The starting design is an antibody Fv modelled against a bacterial molybdopterin synthase sulfur carrier subunit, which it meets mostly through its heavy-chain loops.

Target sequence: MTAQVTIRYFASLRETAGVPSESFTTAAANARELYEQLSHRYGFKLEEKHLKLSINRSYQPFESTIKSGDEIAFIPPVSGG

Starting design: VH: EVQLVESGAEVKKPGSSVKVSCKASGDTSNGFAISWVRQAPGQGLEWMGGILSVDDSTNYAQKFQGRVTITADESTSTAYMELSSLRSEDTAVYYCARTVLEYSDDGGYFDTMEVWGQGTTVTVSS VL: QSALTQPASVSGSLGQSVTISCTGSSSDIGGNNYFSWYQQHPGKAPNLMIYDTNRASGVSNRFSGSKSGNTASLTISGLQAEDEADYYCSSQTKGNKFVFGGGTKLTVL

This is the structural model for those sequences.
């Protein structure tokens, strides 16, 4: 099954992706797989262990499933707010 | 949708410890973030610290470092705050608050305390 | 030792507007300019009103937030008796810790 999600990028991830956000269709089972897909797509250097994940404005583990309509953010360590 | 229920009022002697619980309900996800804020009688709000349940990472205000321990039980959606070596000036209402991530119109992000418990009164007297 | 400075009190008459200021110390907040505002009535928990410059869900449009540099402002228009409360700004300091201002008591005359 595929999900259509909104992804928000911050700090170095935003700079590398070249957009502040995008709608993205994925068959990823969870946020970990989604981040792997995006890392391959854009060449992200940051590993998951250095990131926090937000789904719909709530901090969640990377093994969380994703659903259509989710707003997903990957939060790098260098942002203070 | 989310509600926070805190444990009941406590009366404690100086030198003892208190542990206040904060149970989240109405949340359909496992991960949560809780901050603890206290307010002494007639005084302002004072942030004590917080926890992310996803990795048990904590952050404490310098004033409370070494006296406060914040923990979380993701399976029961409950956070705990334990304050040790109590003194009379620790008499206060202790609030828990659910911390959520917000996005700014200018492209940044920050945390807020969106939902609050009703507070737990802790009285420290001899 | 609050990193955020608010006036201790402000007052306004029914139907008027008031503005409450909150200024952050750049040494403490390190250029972080995302401020939030909380309202607290006596005996009640605080309630989030404004996050950055946005109203929280269910908050009357009589409340607005603005900012310039390290100073945030909460403006309440069309003052009503129920607006009489304590108001706290908050922000994050270096090290991603939270801090509250000292609070402002609003009196409606």
């Amino acid at each position: 099954m595929t999900a259509q999600v909104t992804i928000r990028y911050f700090a170095s991830l935003r700079e590398t992706a070249g957009v502040p956000s995008e709608s993205f269709t994925t068959a990823a089972a969870n946020a970990r797989e989604l981040y792997e897909q995006l890392s391959h797509r854009y060449g992200f250097k940051l590993e998951e262990k250095h990131l926090k994940l937000s789904i719909n404005r709530s901090y969640q583990p990377f093994e969380s499933t994703i659903k259509s309509g989710d707003e997903i953010a990957f939060i790098p360590p260098v942002s203070g707010g | 949708e989310v509600q926070l229920v805190e444990s009941g009022a406590e009366v404690k002697k100086p030198g003892s410890s208190v542990k206040v619980s904060c149970k989240a309900s109405g949340d359909t996800s496992n991960g949560f973030a809780i901050s603890w804020v206290r307010q002494a009688p007639g005084q302002g709000l004072e942030w004590m610290g917080g926890i992310l349940s996803v990795d048990d990472s904590t952050n404490y205000a310098q004033k409370f470092q070494g006296r406060v321990t914040i923990t979380a039980d993701e399976s029961t959606s409950t956070a705990y705050m334990e304050l040790s070596s109590l003194r009379s000036e620790d008499t206060a209402v202790y609030y828990c608050a659910r911390t959520v991530l917000e996005y700014s119109d200018d492209g940044g992000y920050f945390d807020t305390m969106e939902v609050w418990g009703q507070g737990t009164t802790v009285t420290v007297s001899s | 030792q609050s990193a955020l400075t608010q006036p201790a009190s402000v007052s306004g008459s029914l139907g008027q507007s008031v503005t409450i200021s909150c200024t952050g110390s750049s040494s403490d907040i390190g250029g972080n300019n995302y401020f939030s505002w909380y309202q607290q009535h006596p005996g009640k928990a605080p309630n989030l009103m404004i996050y950055d410059t946005n109203r929280a869900s269910g908050v009357s449009n009589r409340f607005s937030g603005s900012k310039s540099g390290n100073t945030a402002s909460l403006t309440i228009s069309g003052l009503q008796a129920e607006d009489e409360a304590d108001y706290y700004c908050s922000s994050q300091t270096k090290g991603n810790k939270f801090v509250f201002g000292g609070g402002t008591k609003l009196t409606v005359l």

Residues are numbered sequentially along each chain, not by an antibody scheme. Every structure and outcome here is a computed prediction, untested by experiment.

Heavy-chain CDR-H3 lies across target Phe10, Tyr59 and Ile75 and forms a salt bridge with target Arg57. CDR-H1 hydrogen-bonds to target Gln60, while CDR-H2 rests against target Lys52 and the stretch from Tyr59 to Pro61. Light-chain Tyr34 touches target Gly81.

Problem: In trial 1, what is the expected binding outcome of heavy-chain threonine 99 to valine with leucine 101 to tryptophan?

Solution: Likely improved on the start, and this variant becomes the baseline, the design that further edits build on. In CDR-H3, Trp101 keeps leucine's backbone hydrogen bond to target Arg57 and its packing against Tyr59 and Ile75. The larger ring gives up packing on target Arg57 but reaches Phe10, Ser54 and Ala73. Heavy-chain Tyr103 trades some packing for hydrogen bonds to target Arg8 and Glu71, and heavy-chain Tyr109 gains one to the target Pro76 backbone. Position 99 has no stable contact either way, but this trial cannot separate the edits.

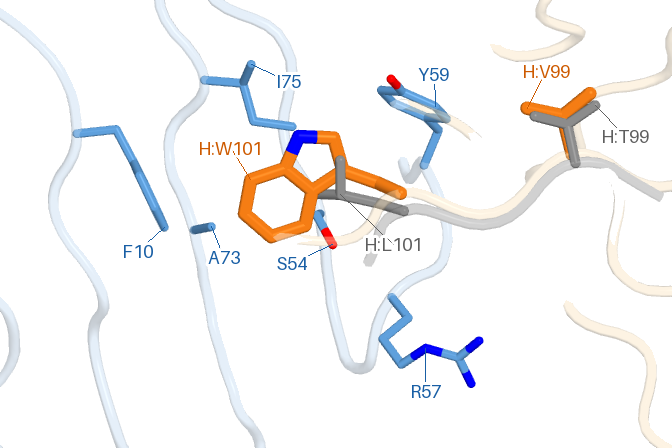
Heavy-chain leucine 101 to tryptophan and threonine 99 to valine, with old side chains gray, new ones orange, and target residues including Phe10, Tyr59 and Ile75 blue. Each close-up shows one of several predicted models, with close polar atoms joined by dashes; a bond that most other predictions lack is treated as absent in the text.

Problem: In trial 2, is predicted binding lost with light-chain asparagine 32 to lysine?

Solution: Yes, it is predicted to decline, so the baseline stands. This CDR-L1 asparagine has no lasting contact, and the longer, positively charged lysine only grazes target Val78. So faint a contact does not explain the loss.

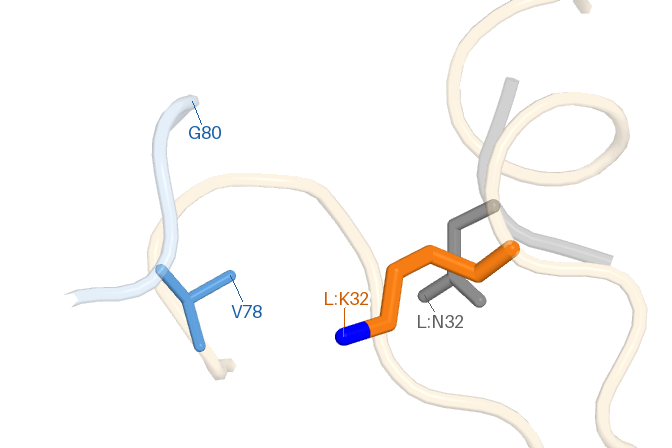
Light-chain asparagine 32 to lysine, with target Val78 and Gly80.

Problem: Does trial 3, heavy-chain asparagine 30 to phenylalanine with light-chain tyrosine 34 to leucine, improve modelled binding?

Solution: No, modelled binding is far worse, and both edits are dropped. In CDR-H1, Asn30 brushes target Gln60, and phenylalanine merely brushes Gln60 and Pro61. Light-chain position 34 has no steady contact in either the baseline or the variant. Elsewhere, heavy-chain Glu114 loses a salt bridge to target Arg57, suggesting an indirect cost that cannot be assigned to either edit.

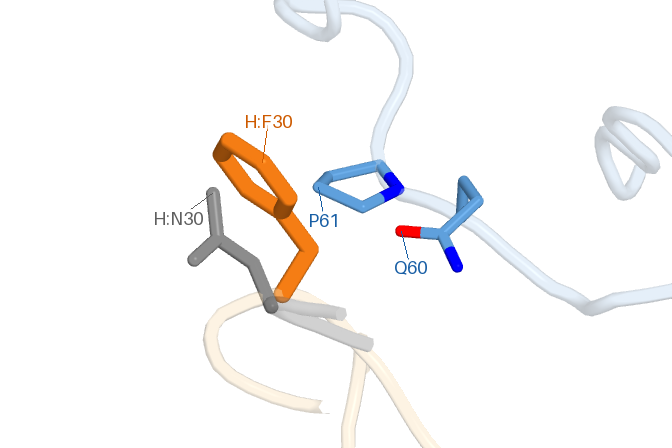
Heavy-chain asparagine 30 to phenylalanine, with target Gln60 and Pro61.

Problem: Is the trial 4 variant, heavy-chain valine 54 to leucine with glycine 107 to phenylalanine, predicted to be the better binder?

Solution: No, it is predicted far worse and is set aside. In the baseline, CDR-H2 Val54 nestles against target Gln60 and Pro61, while CDR-H3 Gly107 skims target Phe10 and Arg14. The variant cannot be placed reliably on the target. Both edits add bulk, so crowding at either site is plausible.

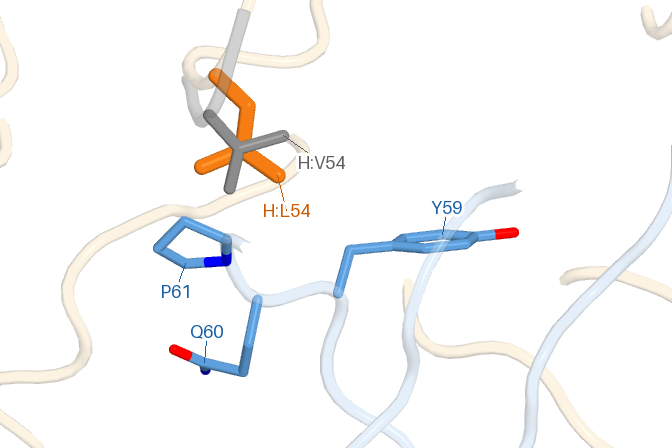
Heavy-chain valine 54 to leucine, with target Tyr59, Gln60 and Pro61.

Problem: In trial 5, would heavy-chain valine 54 to arginine be worth keeping?

Solution: No, expected binding falls steeply, and valine stays. This edit alone leaves the model without a dependable binding arrangement. The surface at target Gln60 and Pro61 probably suits a compact, nonpolar side chain better than a long, charged one.

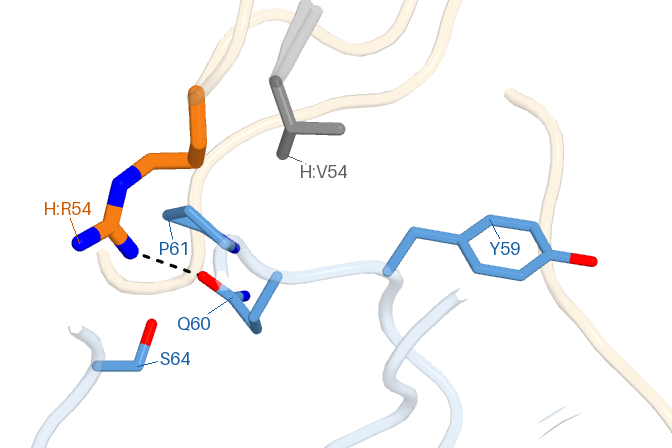
Heavy-chain valine 54 to arginine, with target Tyr59, Gln60, Pro61 and Ser64.

Problem: In trial 6, which way, if any, would light-chain asparagine 96 to threonine move binding?

Solution: Upward, by prediction, and Thr96 joins the baseline. The CDR-L3 asparagine lightly touches target Ser79, whereas threonine has no persistent contact. Its branched side chain might help settle the loop, but the contacts do not account for the gain.

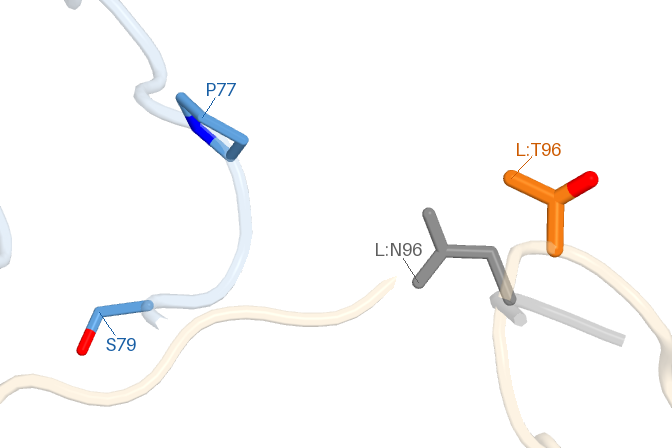
Light-chain asparagine 96 to threonine, with target Pro77 and Ser79.

Problem: In trial 7, how should heavy-chain serine 29 to asparagine with glycine 108 to threonine compare with the baseline?

Solution: Binding is predicted to be impaired, and neither edit is kept. CDR-H1 position 29 goes from grazing target Gln60 to packing against it, while CDR-H3 position 108 stays at the fringe of target Phe10. Closer contact is therefore no guarantee of a gain. Losing glycine's backbone freedom may matter, though that edit is not isolated.

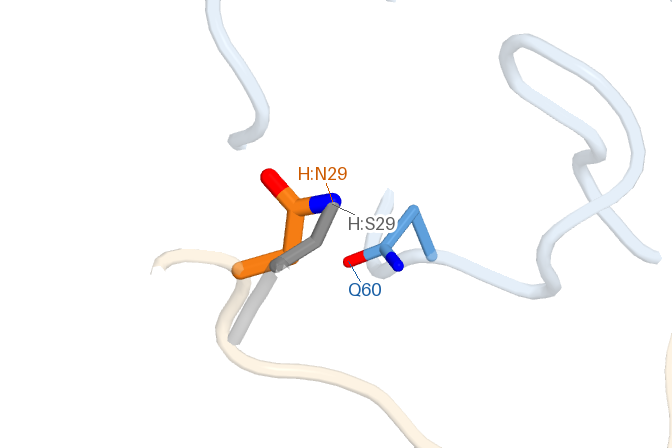
Heavy-chain serine 29 to asparagine, with target Gln60.

Problem: In trial 8, is binding lost with heavy-chain tryptophan 101 to leucine?

Solution: No, predicted binding is about the same, and the baseline retains tryptophan. Leucine keeps the backbone bond to target Arg57 and packs against Arg57, Tyr59 and Ile75, giving up Phe10, Ser54 and Ala73. Heavy-chain Tyr103 loses its hydrogen bonds but picks up target Ala73, and the heavy-chain Gly107 backbone bonds to target Arg14. Tryptophan's wider reach thus seems dispensable, which hints that Val99 contributes to the gain in trial 1.

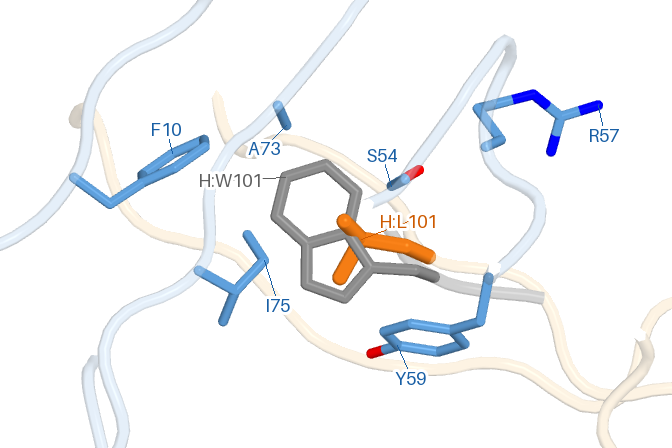
Heavy-chain tryptophan 101 to leucine, with target Phe10, Arg57, Tyr59 and Ile75.

Problem: Does trial 9, heavy-chain glutamate 102 to arginine with aspartate 111 to glutamate, make the antibody bind better?

Solution: No, computed binding is much worse, and the baseline holds. Glu102 in CDR-H3 forms a salt bridge with target Arg57, and arginine replaces that attraction with neighbouring positive charges. Glu111 preserves aspartate's hydrogen bond and packing with target Tyr59, which heavy-chain Ala33 now also meets. The charge reversal is the likelier cause, although the edits are only tested together.

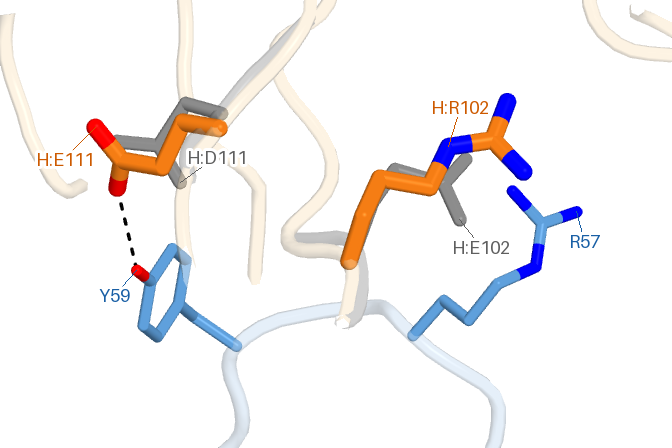
Heavy-chain aspartate 111 to glutamate and glutamate 102 to arginine, with target Arg57 and Tyr59.

Problem: Is the trial 10 variant, heavy-chain tyrosine 109 to valine, predicted to outdo the baseline?

Solution: No, it is predicted far worse and is discarded. At this CDR-H3 position, valine still lies against target Phe10 and Ile75 but has no hydroxyl to bond with the Pro76 backbone. Heavy-chain Tyr103 also loses its bond to target Glu71, while new packing appears at target Arg57 and Tyr59. The lost bonds need not be the cause: valine branches close to the backbone and may strain the loop.

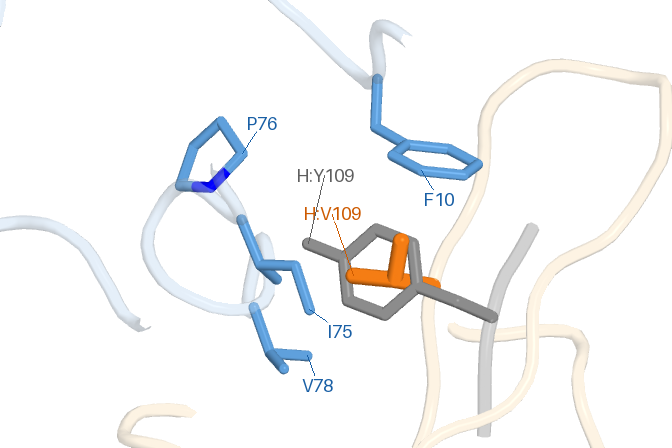
Heavy-chain tyrosine 109 to valine, with target Phe10, Ile75, Pro76 and Val78.

Problem: In trial 11, would heavy-chain tryptophan 101 to tyrosine be worth adopting?

Solution: No, predicted binding drops sharply, so tryptophan remains. Tyrosine keeps all of tryptophan's contacts and adds packing against target Arg57, so the contacts offer no explanation. Since leucine and tryptophan both serve here, one inference is that tyrosine's hydroxyl is poorly accommodated in this largely nonpolar patch.

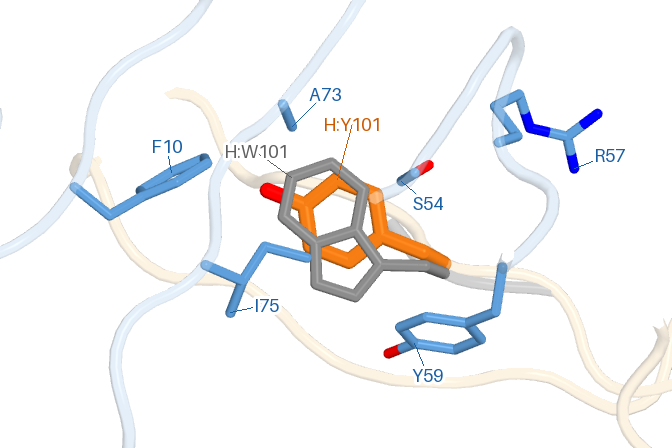
Heavy-chain tryptophan 101 to tyrosine, with target Phe10, Arg57, Tyr59 and Ile75.

Problem: In trial 12, which way, if any, would heavy-chain valine 54 to leucine with glycine 107 to leucine move binding?

Solution: Far downward in the prediction, leaving the baseline unchanged. No trustworthy complex emerges to show what becomes of Val54's fit against target Gln60 and Pro61, or Gly107's light touch on target Phe10 and Arg14. As in trial 4, both sites grow, so either enlargement could be responsible.

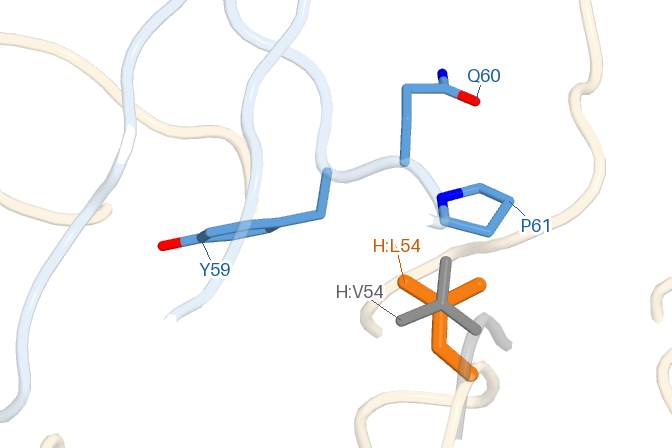
Heavy-chain valine 54 to leucine, with target Tyr59, Gln60 and Pro61.

Problem: In trial 13, what is the expected outcome of heavy-chain asparagine 30 to aspartate with arginine 98 to serine?

Solution: Binding is expected to be severely impaired, and both edits are dropped. In the baseline, Asn30 only grazes target Gln60, while Arg98, at the base of CDR-H3, hydrogen-bonds to target Ser58. The variant's placement is too uncertain to read. Serine is probably too short to replace arginine, and both edits make the binder more negative, but their effects cannot be separated.

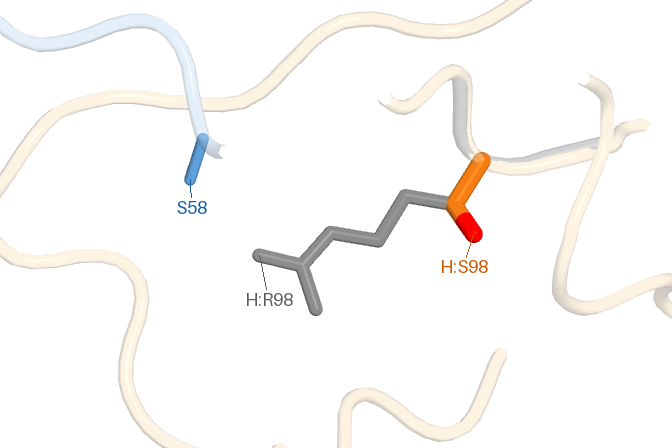
Heavy-chain arginine 98 to serine, with target Ser58, shown with the variant laid onto the earlier design's pose.

Problem: In trial 14, is binding lost with heavy-chain glycine 31 to tryptophan and tyrosine 103 to tryptophan?

Solution: No, modelled binding is roughly preserved, though neither edit is carried forward. Position 31 loses its backbone bond to target Gln60, but its CDR-H1 neighbours may compensate: Ser29 and Phe32 engage target Gln60, and Asn30 bonds to target Ser58. In CDR-H3, Trp103 loses tyrosine's hydrogen bonds to target Arg8 and Glu71 yet still rests on Arg8 and Phe10. Aromatic packing may matter more here than the hydroxyl.

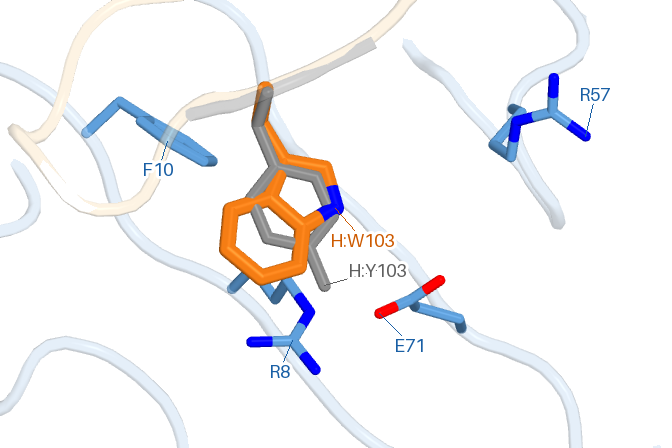
Heavy-chain tyrosine 103 to tryptophan, with target Arg8, Phe10, Arg57 and Glu71.

Problem: Does trial 15, heavy-chain tyrosine 109 to glycine, make the antibody bind better?

Solution: Yes, predicted binding goes up, and Gly109 enters the baseline. Glycine surrenders the packing on target Phe10 and Ile75 and the bond to Pro76, leaving only a faint touch on Phe10. Elsewhere, heavy-chain Ala33 meets target Tyr59, and the heavy-chain Gly107 backbone bonds to target Arg14. Heavy-chain Tyr103 exchanges its hydrogen bonds for packing on target Glu71, and heavy-chain Trp101 leaves target Ala73. Glycine's flexibility may let the loop settle in a way valine cannot, and the missing Pro76 bond alone cannot explain trial 10.

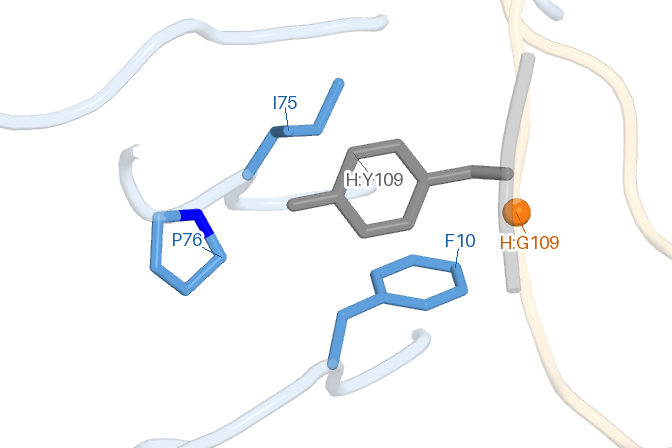
Heavy-chain tyrosine 109 to glycine, with target Phe10, Ile75 and Pro76.

Problem: Is the trial 16 variant, heavy-chain phenylalanine 32 to arginine with light-chain asparagine 32 to lysine, predicted to be the better binder?

Solution: No, it is predicted comparable, and the baseline stays. Where heavy-chain Phe32 skims target Tyr59, arginine hydrogen-bonds to target Gln60 and lies against Pro61. Heavy-chain Ser57 gains a bond to target Lys52, but heavy-chain Gly31 loses its bond to target Gln60. Light-chain position 32 makes no steady contact either way. Given trial 2, arginine may be offsetting a cost from lysine, but it is never tested alone.

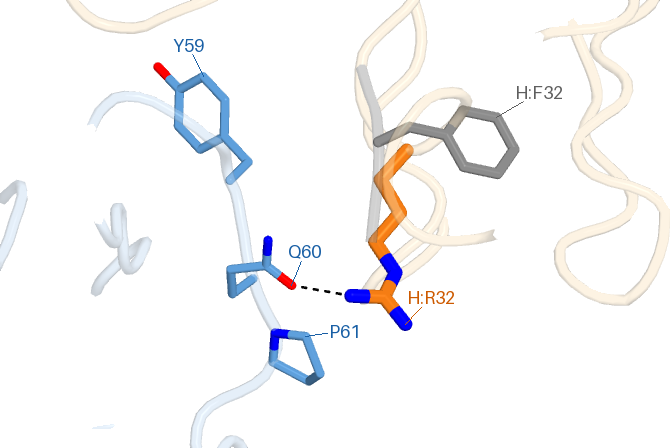
Heavy-chain phenylalanine 32 to arginine, with target Tyr59, Gln60 and Pro61.

The best design overall comes from trial 15 and carries heavy-chain Val99, Trp101 and Gly109 with light-chain Thr96. It is predicted to bind far better than the start, with a confidently modelled interface.

Final design: VH: EVQLVESGAEVKKPGSSVKVSCKASGDTSNGFAISWVRQAPGQGLEWMGGILSVDDSTNYAQKFQGRVTITADESTSTAYMELSSLRSEDTAVYYCARVVWEYSDDGGGFDTMEVWGQGTTVTVSS VL: QSALTQPASVSGSLGQSVTISCTGSSSDIGGNNYFSWYQQHPGKAPNLMIYDTNRASGVSNRFSGSKSGNTASLTISGLQAEDEADYYCSSQTKGTKFVFGGGTKLTVL

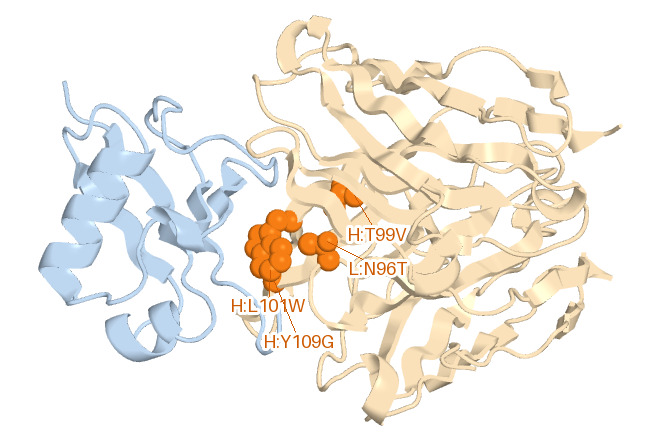
The whole final complex, with the target pale blue, the binder pale orange and side chains that differ from the start as orange spheres.

The predictions favor an interface carried by heavy-chain CDR-H3. They prefer tryptophan or leucine at 101 over target Tyr59 and Ile75, glutamate at 102 opposite target Arg57, and an aromatic ring at 103 against target Arg8 and Phe10. Heavy-chain Arg98, Asp111 and Asp55 supply polar links to target Ser58, Tyr59 and Lys52 respectively, though none is tested alone. Compact heavy-chain Val54 suits target Gln60 and Pro61. Glycine is favored at heavy-chain 109 and threonine at light-chain 96, despite little direct contact.

The same predictions argue against heavy-chain Arg54, Tyr101 and Val109, and against light-chain Lys32 on its own. Less certainly, because the edits come in pairs, they discourage a positive charge at heavy-chain 102, leucine at heavy-chain 54, and larger residues in place of heavy-chain Gly107 and Gly108.